A minibinder against the Exiguobacterium oxidoreductase YwqN

The surface in question lies on YwqN, a putative NAD(P)H-dependent FMN-containing oxidoreductase from Exiguobacterium. It takes in the protein's last helix, the tail that follows it, and neighboring loops from earlier in the chain. The binder is a helical protein of 64 residues. All structures and binding outcomes here are predicted, and none has been measured.

Target sequence: MYTIYGSSRKGNSEWLGVRAFEGIPHVSVDLANTMIQPVEDRRHHGGFLPIGDDYRRIVEEMLEHDDIVFITPIYWYSMSTKMKLFIDRFSESLRDEDLRFRERMQGKRFHLIAVGGDDPKEKGRALVTQFDHIATFLGARLETAILAEGNAPGDVERDTVALAEIDAFREKMSKAWLITIRCG

Starting binder: DKKKEKREKMLKELEKYLSPAAMAGIRAAVESGMSDDELARLLKEIFAANGIKVSLEEIKELLQ

The predicted pose of the binder on its target:
Amino acid sequence: MYTIYGSSRKGNSEWLGVRAFEGIPHVSVDLANTMIQPVEDRRHHGGFLPIGDDYRRIVEEMLEHDDIVFITPIYWYSMSTKMKLFIDRFSESLRDEDLRFRERMQGKRFHLIAVGGDDPKEKGRALVTQFDHIATFLGARLETAILAEGNAPGDVERDTVALAEIDAFREKMSKAWLITIRCG
Amino acid sequence: DKKKEKREKMLKELEKYLSPAAMAGIRAAVESGMSDDELARLLKEIFAANGIKVSLEEIKELLQ
């Protein structure tokens, strides 16, 4: 599985990721440590221009995995800026013949783990809907959505409902990984 | 022959997660004529050293 952190690796998001993937092989990227420029949509005036930043490397790595995990803080009831910059570049990828983005995206499973300080289990549902639409449009599906409460570092440890969901997610991903390896 | 092909697919998938040094050790063990029980125990140790928790029974299923 491939994990994309939309914020710093320190704090609640990182803590959830460590717990979610303990003992499971995974590859991750922290978008806070990357350079991804905004998409330049020139589709009617010469198309999308290549940008010499971190986007192409990350999207290629993501496409090698069947399970894609998005871990983001909830900022203003949406994903982080860094996550949005990455996802907006999908418009470029859809037009990149060498990448075969839509073909390679078919049948992938998306998983959302989001952390917010303002009643995220209710007010984070808009973010879940956004990821559901993104996944469905690409021929993937949103299989997991975990909304955790946390503001200060360490706060997520008190959200026992979210921790139980994370532990169940970990068990599911451990079994899925072994099936992938066994079946090739 | 099918067993060899299945194990090569497994090894290719593992390369995504393990260092070249760990992979070289695994490939050498696979080619050594080691019994499947011995290989499974070795793989469990290599996985644990790389932070991967897999039971011996699960590894034996991977090797079949």

The starting design has no reliably predicted position on the target. Each variant is made from the best design so far and compared with it, and every change is in the binder.

Met10Phe/Glu61Leu leaves computed binding about where it was. The changes put an aromatic ring in helix 1 and remove a charge from helix 4, but the binder still finds no definite placement, so there are no contacts to interpret. The starting design stays.

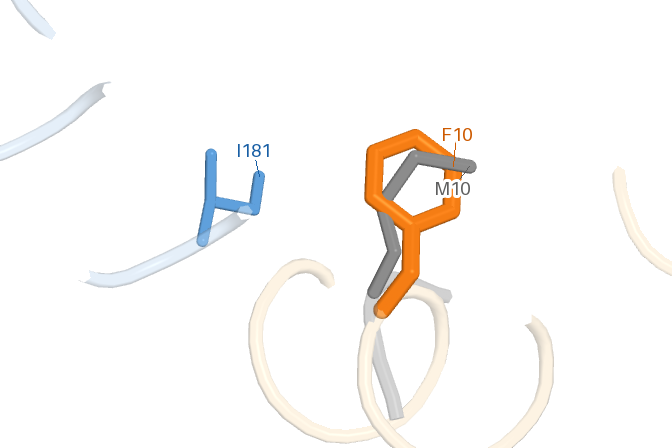
Met10Phe near target Ile181, with the old side chain gray, the new one orange and the target's residues blue. The close-ups each come from a single predicted structure, whose polar contacts are dashed; the description keeps to bonds found in a majority of the models.

With Leu62Val, the binder is more likely to bind, by the model. It now takes up a defined position, with Val62 in helix 4 resting against target Ile181 and Arg182. Valine is still hydrophobic but is shorter than leucine, which may let this helix settle against the end of the target's last helix. This becomes the best design so far.

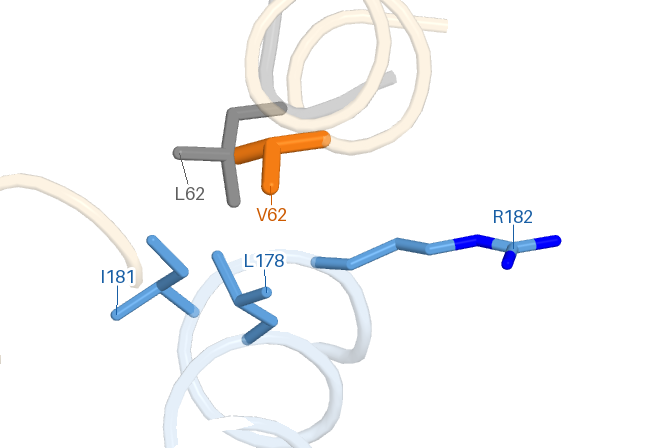
Leu62Val with target Leu178, Ile181 and Arg182.

Lys9Arg/Phe47Tyr is computed to be strongly unfavorable. Binder Lys9, in helix 1, had touched target Gly184 and hydrogen-bonded to its backbone, while Phe47 in helix 3 lay against target Trp177. Both substitutions look conservative, yet the model can no longer place the binder with confidence. Either the bulkier charged group or the added hydroxyl could be responsible, and the pair is dropped.

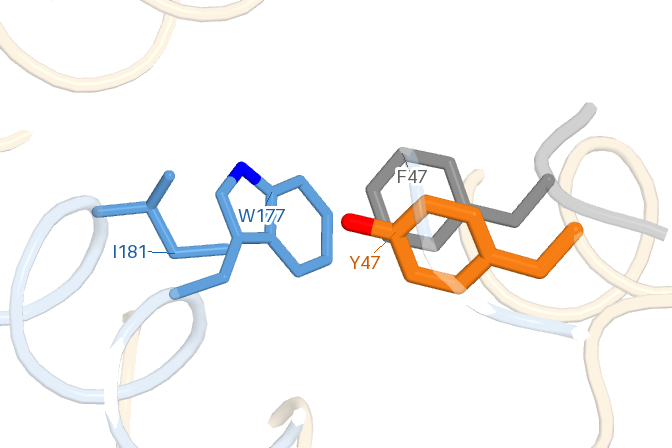
Phe47Tyr, laid onto the earlier design's pose, with target Trp177 and Ile181.

Glu61Asp makes no real difference to the score. In helix 4 of the binder, the glutamate only grazed target Arg182, whereas the shorter aspartate forms a salt bridge with it. An ion pair may gain little if both partners are already well solvated. The change is not kept.

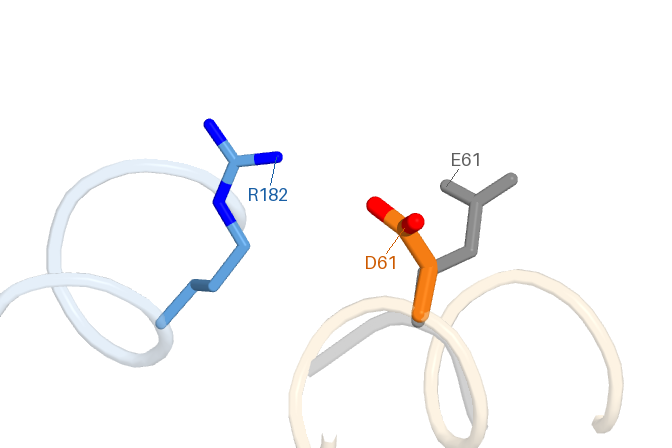
Glu61Asp beside target Arg182.

Val54Tyr makes the modelled interaction much stronger. From the binder loop before helix 4, valine reached only target Leu178. Tyrosine lies against Ser174, Trp177 and Leu178 and hydrogen-bonds to both the side chain and backbone of Ser174, so a large ring with a polar tip seems well matched to this part of the helix. Elsewhere, binder Glu13 gains a hydrogen bond to target Trp177, Tyr17 meets the same ring as Ile52 leaves it, and Val62 reaches target Leu178. Tyr54 is carried forward.

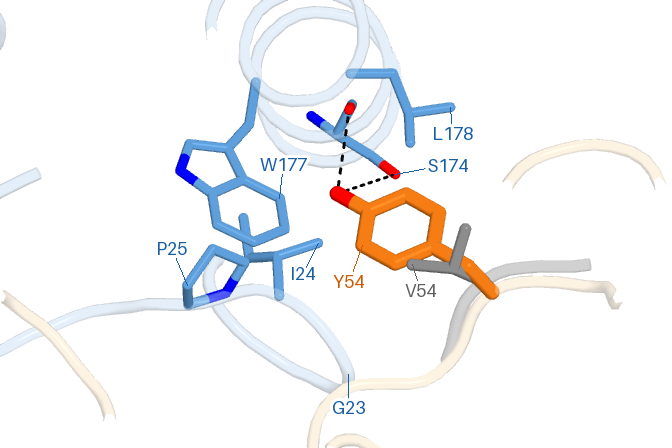
Val54Tyr with target Gly23, Ile24, Pro25, Ser174, Trp177 and Leu178.

Computed binding falls sharply with Tyr17Lys/Lys53Arg. Binder Tyr17, in helix 1, had nestled among target Pro25, His26, Val27, His65 and Trp177, with hydrogen bonds to His65 and the Met1 backbone. Binder Lys53, in the loop, had paired with target Glu22 and bonded backbone to backbone with Gly23. The variant has no dependable placement. Losing the ring is the likelier cause, since arginine keeps the charge at 53, but the changes are not tested apart. Neither is kept.

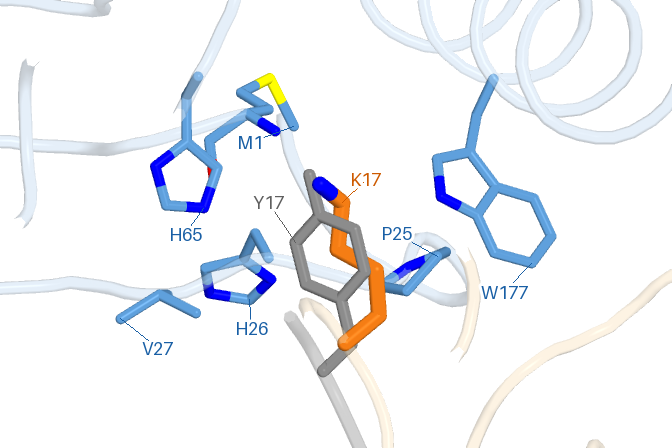
Tyr17Lys with target Met1, Pro25, His26, Val27, His65 and Trp177.

Arg7Tyr/Glu61Asp is superior by the score. In binder helix 1, Arg7 had no lasting contact, while Tyr7 leans on Cys183 in the target's tail. Binder Lys6 and Met10 also reach Cys183, and Met10 meets Ile181, although Lys9 leaves target Gly184 and Val62 leaves Arg182. Asp61 this time only brushes target Arg182, as the glutamate did. That and its earlier neutral result point toward the tyrosine, though Arg7Tyr is never tried alone. Both changes enter the best design so far.

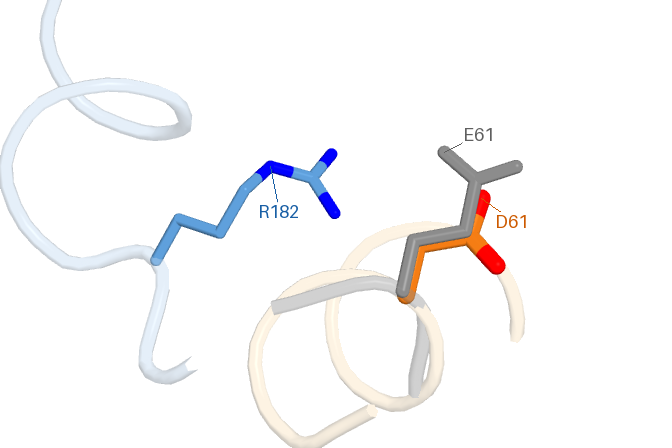
Glu61Asp and the neighboring target Arg182.

The reversal Val62Leu is far inferior by the score. Leucine keeps what valine had, namely contact with target Leu178 and Ile181 and a backbone hydrogen bond to Cys183. The only visible loss is binder Met10 parting from target Ile181, which hardly explains so large a drop. The longer side chain may crowd this corner, consistent with the earlier gain from shortening it. Val62 stays.

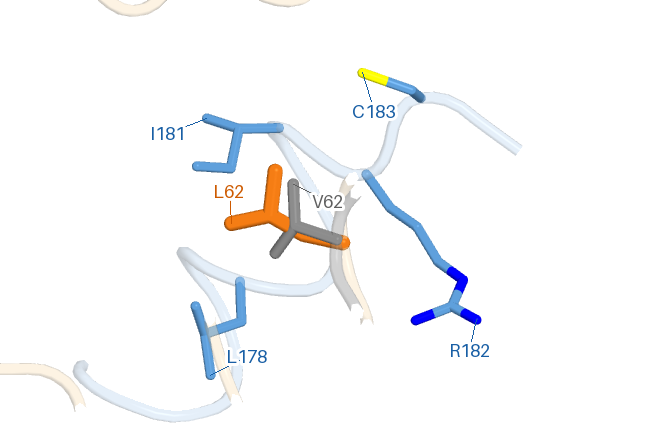
Val62Leu with target Leu178, Ile181, Arg182 and Cys183.

Glu13Leu is much less likely to bind, by the model. The glutamate in binder helix 1 lay along target Trp177, Thr180 and Ile181 and hydrogen-bonded to the tryptophan. Leucine still touches Thr180 and Ile181 but loses Trp177 altogether. Nonpolar as this patch is, it appears to need an acceptor for the indole NH, which leucine cannot supply. Glu13 is retained.

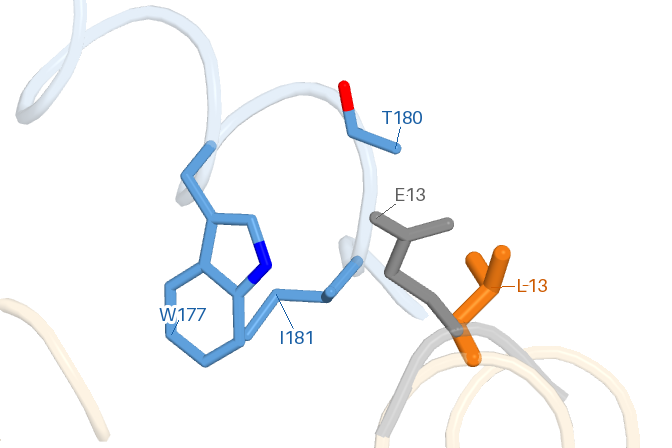
Glu13Leu with target Trp177, Thr180 and Ile181.

With Tyr54Ala, the modelled interaction gets far weaker. The binder's alanine scarcely reaches target Leu178, and the tyrosine's contacts with Ser174 and Trp177 are gone. Binder Glu13 and Tyr17 also lose hold of Trp177, while Ile52 returns to it. This largely undoes the rearrangement that came with Val54Tyr, suggesting that the ring helps seat helix 1 as well as making its own contacts. The tyrosine stays.

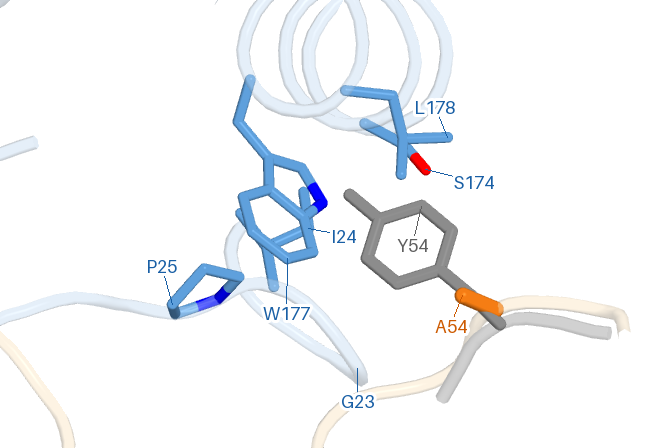
Tyr54Ala with target Gly23, Ile24, Pro25, Ser174, Trp177 and Leu178.

For Glu13Ala/Lys16Glu, computed binding goes down steeply, and the binder's position becomes uncertain. Both sites are in helix 1. Alanine cannot replace the hydrogen bond from Glu13 to target Trp177. Binder Lys16 had touched target His65 and bonded to the backbone of Glu64, and a glutamate would bring like charge near that acidic residue. Either could hurt, and neither is adopted.

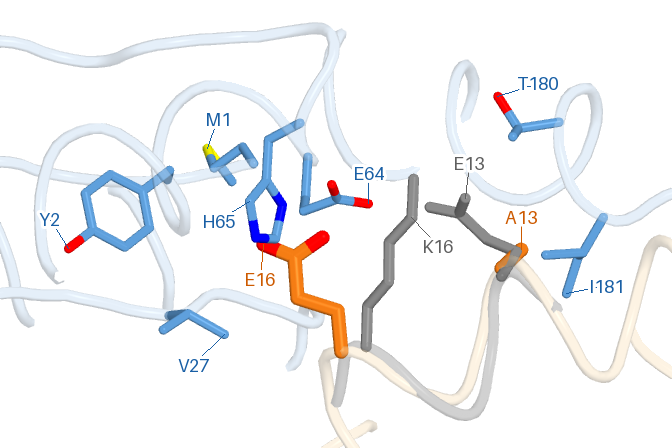
Glu13Ala/Lys16Glu, laid onto the earlier design's pose, with target residues including Glu64, His65, Thr180 and Ile181.

Leu14Gly comes out as highly unfavorable in the model. The leucine in binder helix 1 pressed against target Trp177, whereas glycine makes no stable contact. Binder Glu13 also loses its hydrogen bond to that ring, and a new contact between binder Tyr54 and target Pro25 does not compensate. Glycine probably both leaves a gap and loosens the helix, so Leu14 remains.

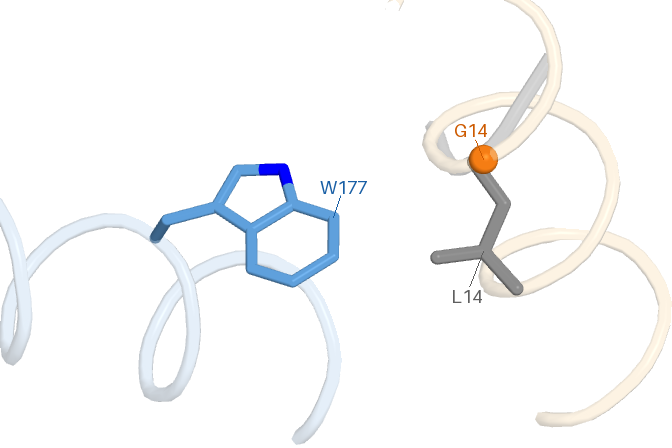
Leu14Gly beside target Trp177.

Glu13Arg/Tyr17Phe scores far below the best design so far. Binder Arg13 gains a salt bridge to target Asp66 and a hydrogen bond to the Thr180 backbone, but gives up Trp177. Binder Phe17 keeps the tyrosine's packing, yet without the hydroxyl it cannot bond to target Met1 or His65. The new polar contacts evidently fail to offset these losses, whose shares cannot be separated. The pair is discarded.

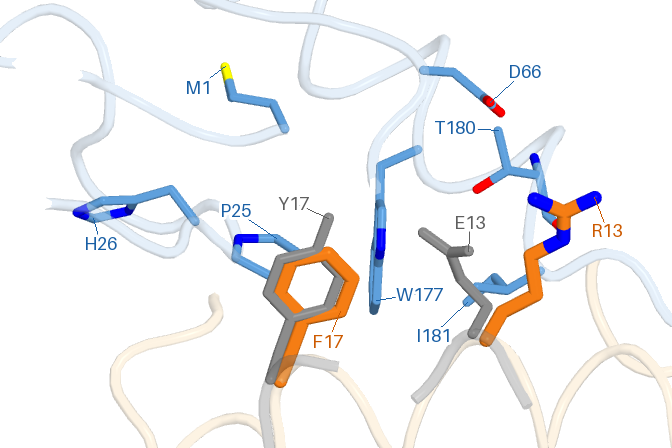
Glu13Arg/Tyr17Phe with target Met1, Pro25, His26, Asp66, Trp177, Thr180 and Ile181.

Glu13His/Glu58Ile greatly weakens the modelled interaction. Binder His13, like the leucine and arginine before it, keeps target Thr180 and Ile181 but misses Trp177. In helix 4, Ile58 touches target Leu178 just as the glutamate did, while binder Val62 loses Leu178 and Tyr54 loses its bond to the target's Ser174 backbone. The result fits the pattern at position 13, though Ile58 may contribute. Both glutamates stay.

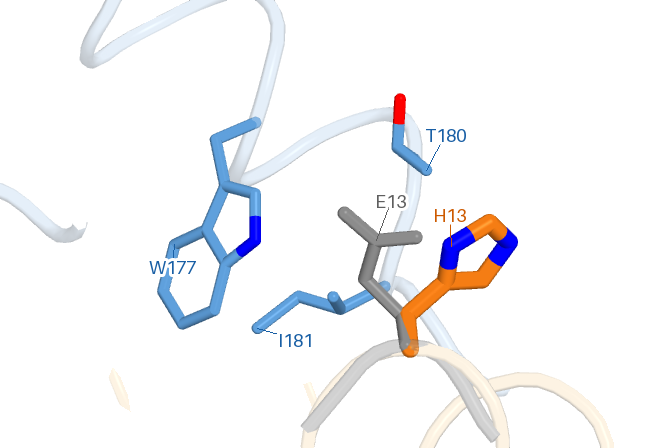
Glu13His with target Trp177, Thr180 and Ile181.

Lys53Met leaves the binder about as likely to bind, by the model. Methionine gives up the salt bridge to target Glu22 but keeps the contact and backbone hydrogen bond with Gly23. The charge on this binder loop therefore seems dispensable, which strengthens the suspicion that Tyr17Lys drove the earlier loss. With nothing gained, Lys53 is kept.

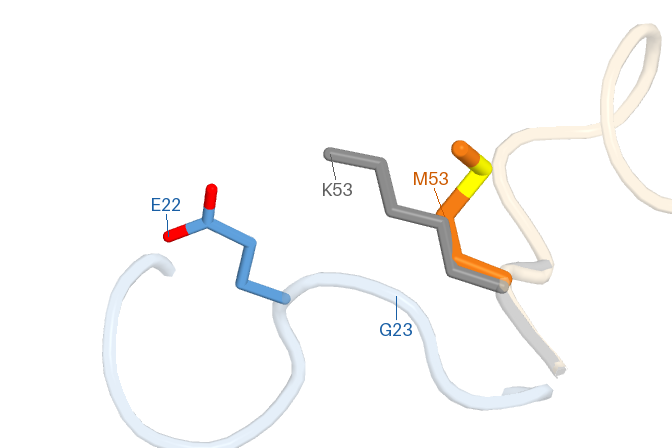
Lys53Met with target Glu22 and Gly23.

Met10Asp sends computed binding a long way down. The methionine in binder helix 1 spanned target Ile181 and Cys183, whereas aspartate touches only Ile181. Binder Lys6 also loses Cys183, and Val62 loses its backbone bond to it. A short, charged side chain seems poorly suited to holding this nonpolar stretch of the target's tail, and the change is rejected.

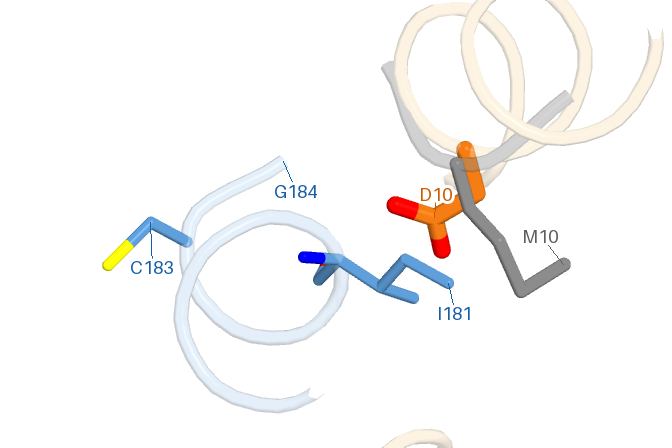
Met10Asp with target Ile181, Cys183 and Gly184.

The best design overall carries Arg7Tyr/Val54Tyr/Glu61Asp/Leu62Val. It has a confidently predicted interface and is far more likely to bind than the starting design, by the model.

Final binder: DKKKEKYEKMLKELEKYLSPAAMAGIRAAVESGMSDDELARLLKEIFAANGIKYSLEEIKDVLQ

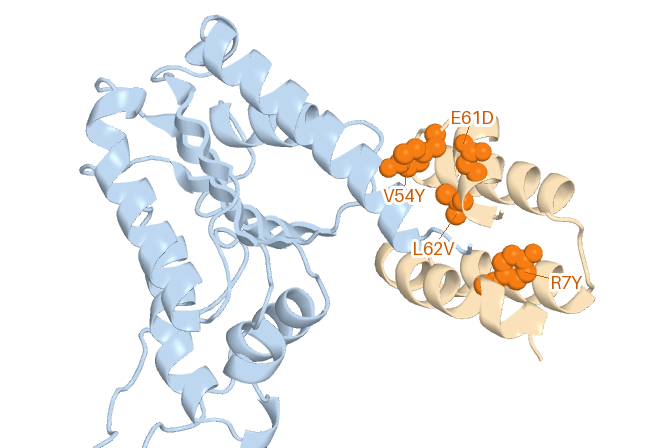
The whole final complex, with the target pale blue, the binder pale orange and the side chains that differ from the start as orange spheres.

The predictions favor a binder that surrounds target Trp177. On the binder, that means a hydrogen-bond acceptor at 13, where every variant lacking glutamate fares worse, hydrophobic bulk from Leu14, and a tyrosine at 54 that also bonds to target Ser174. Binder Phe47 and Tyr17 complete the surround, with Tyr17 reaching across to target Pro25 and His65. These two, along with binder Lys16, look worth preserving, though they are changed only in pairs.

Toward the target's tail, from Leu178 to Cys183, the model prefers a compact valine at binder position 62 and a nonpolar methionine at 10, probably helped by a tyrosine at 7. Salt bridges to target Glu22 and Arg182 make little difference to computed binding. The things to avoid are stripping back the side chains at 14 or 54, lengthening the one at 62, placing an acid at 10, and trading the hydrogen bond to target Trp177 for hydrophobic contact or a new ion pair.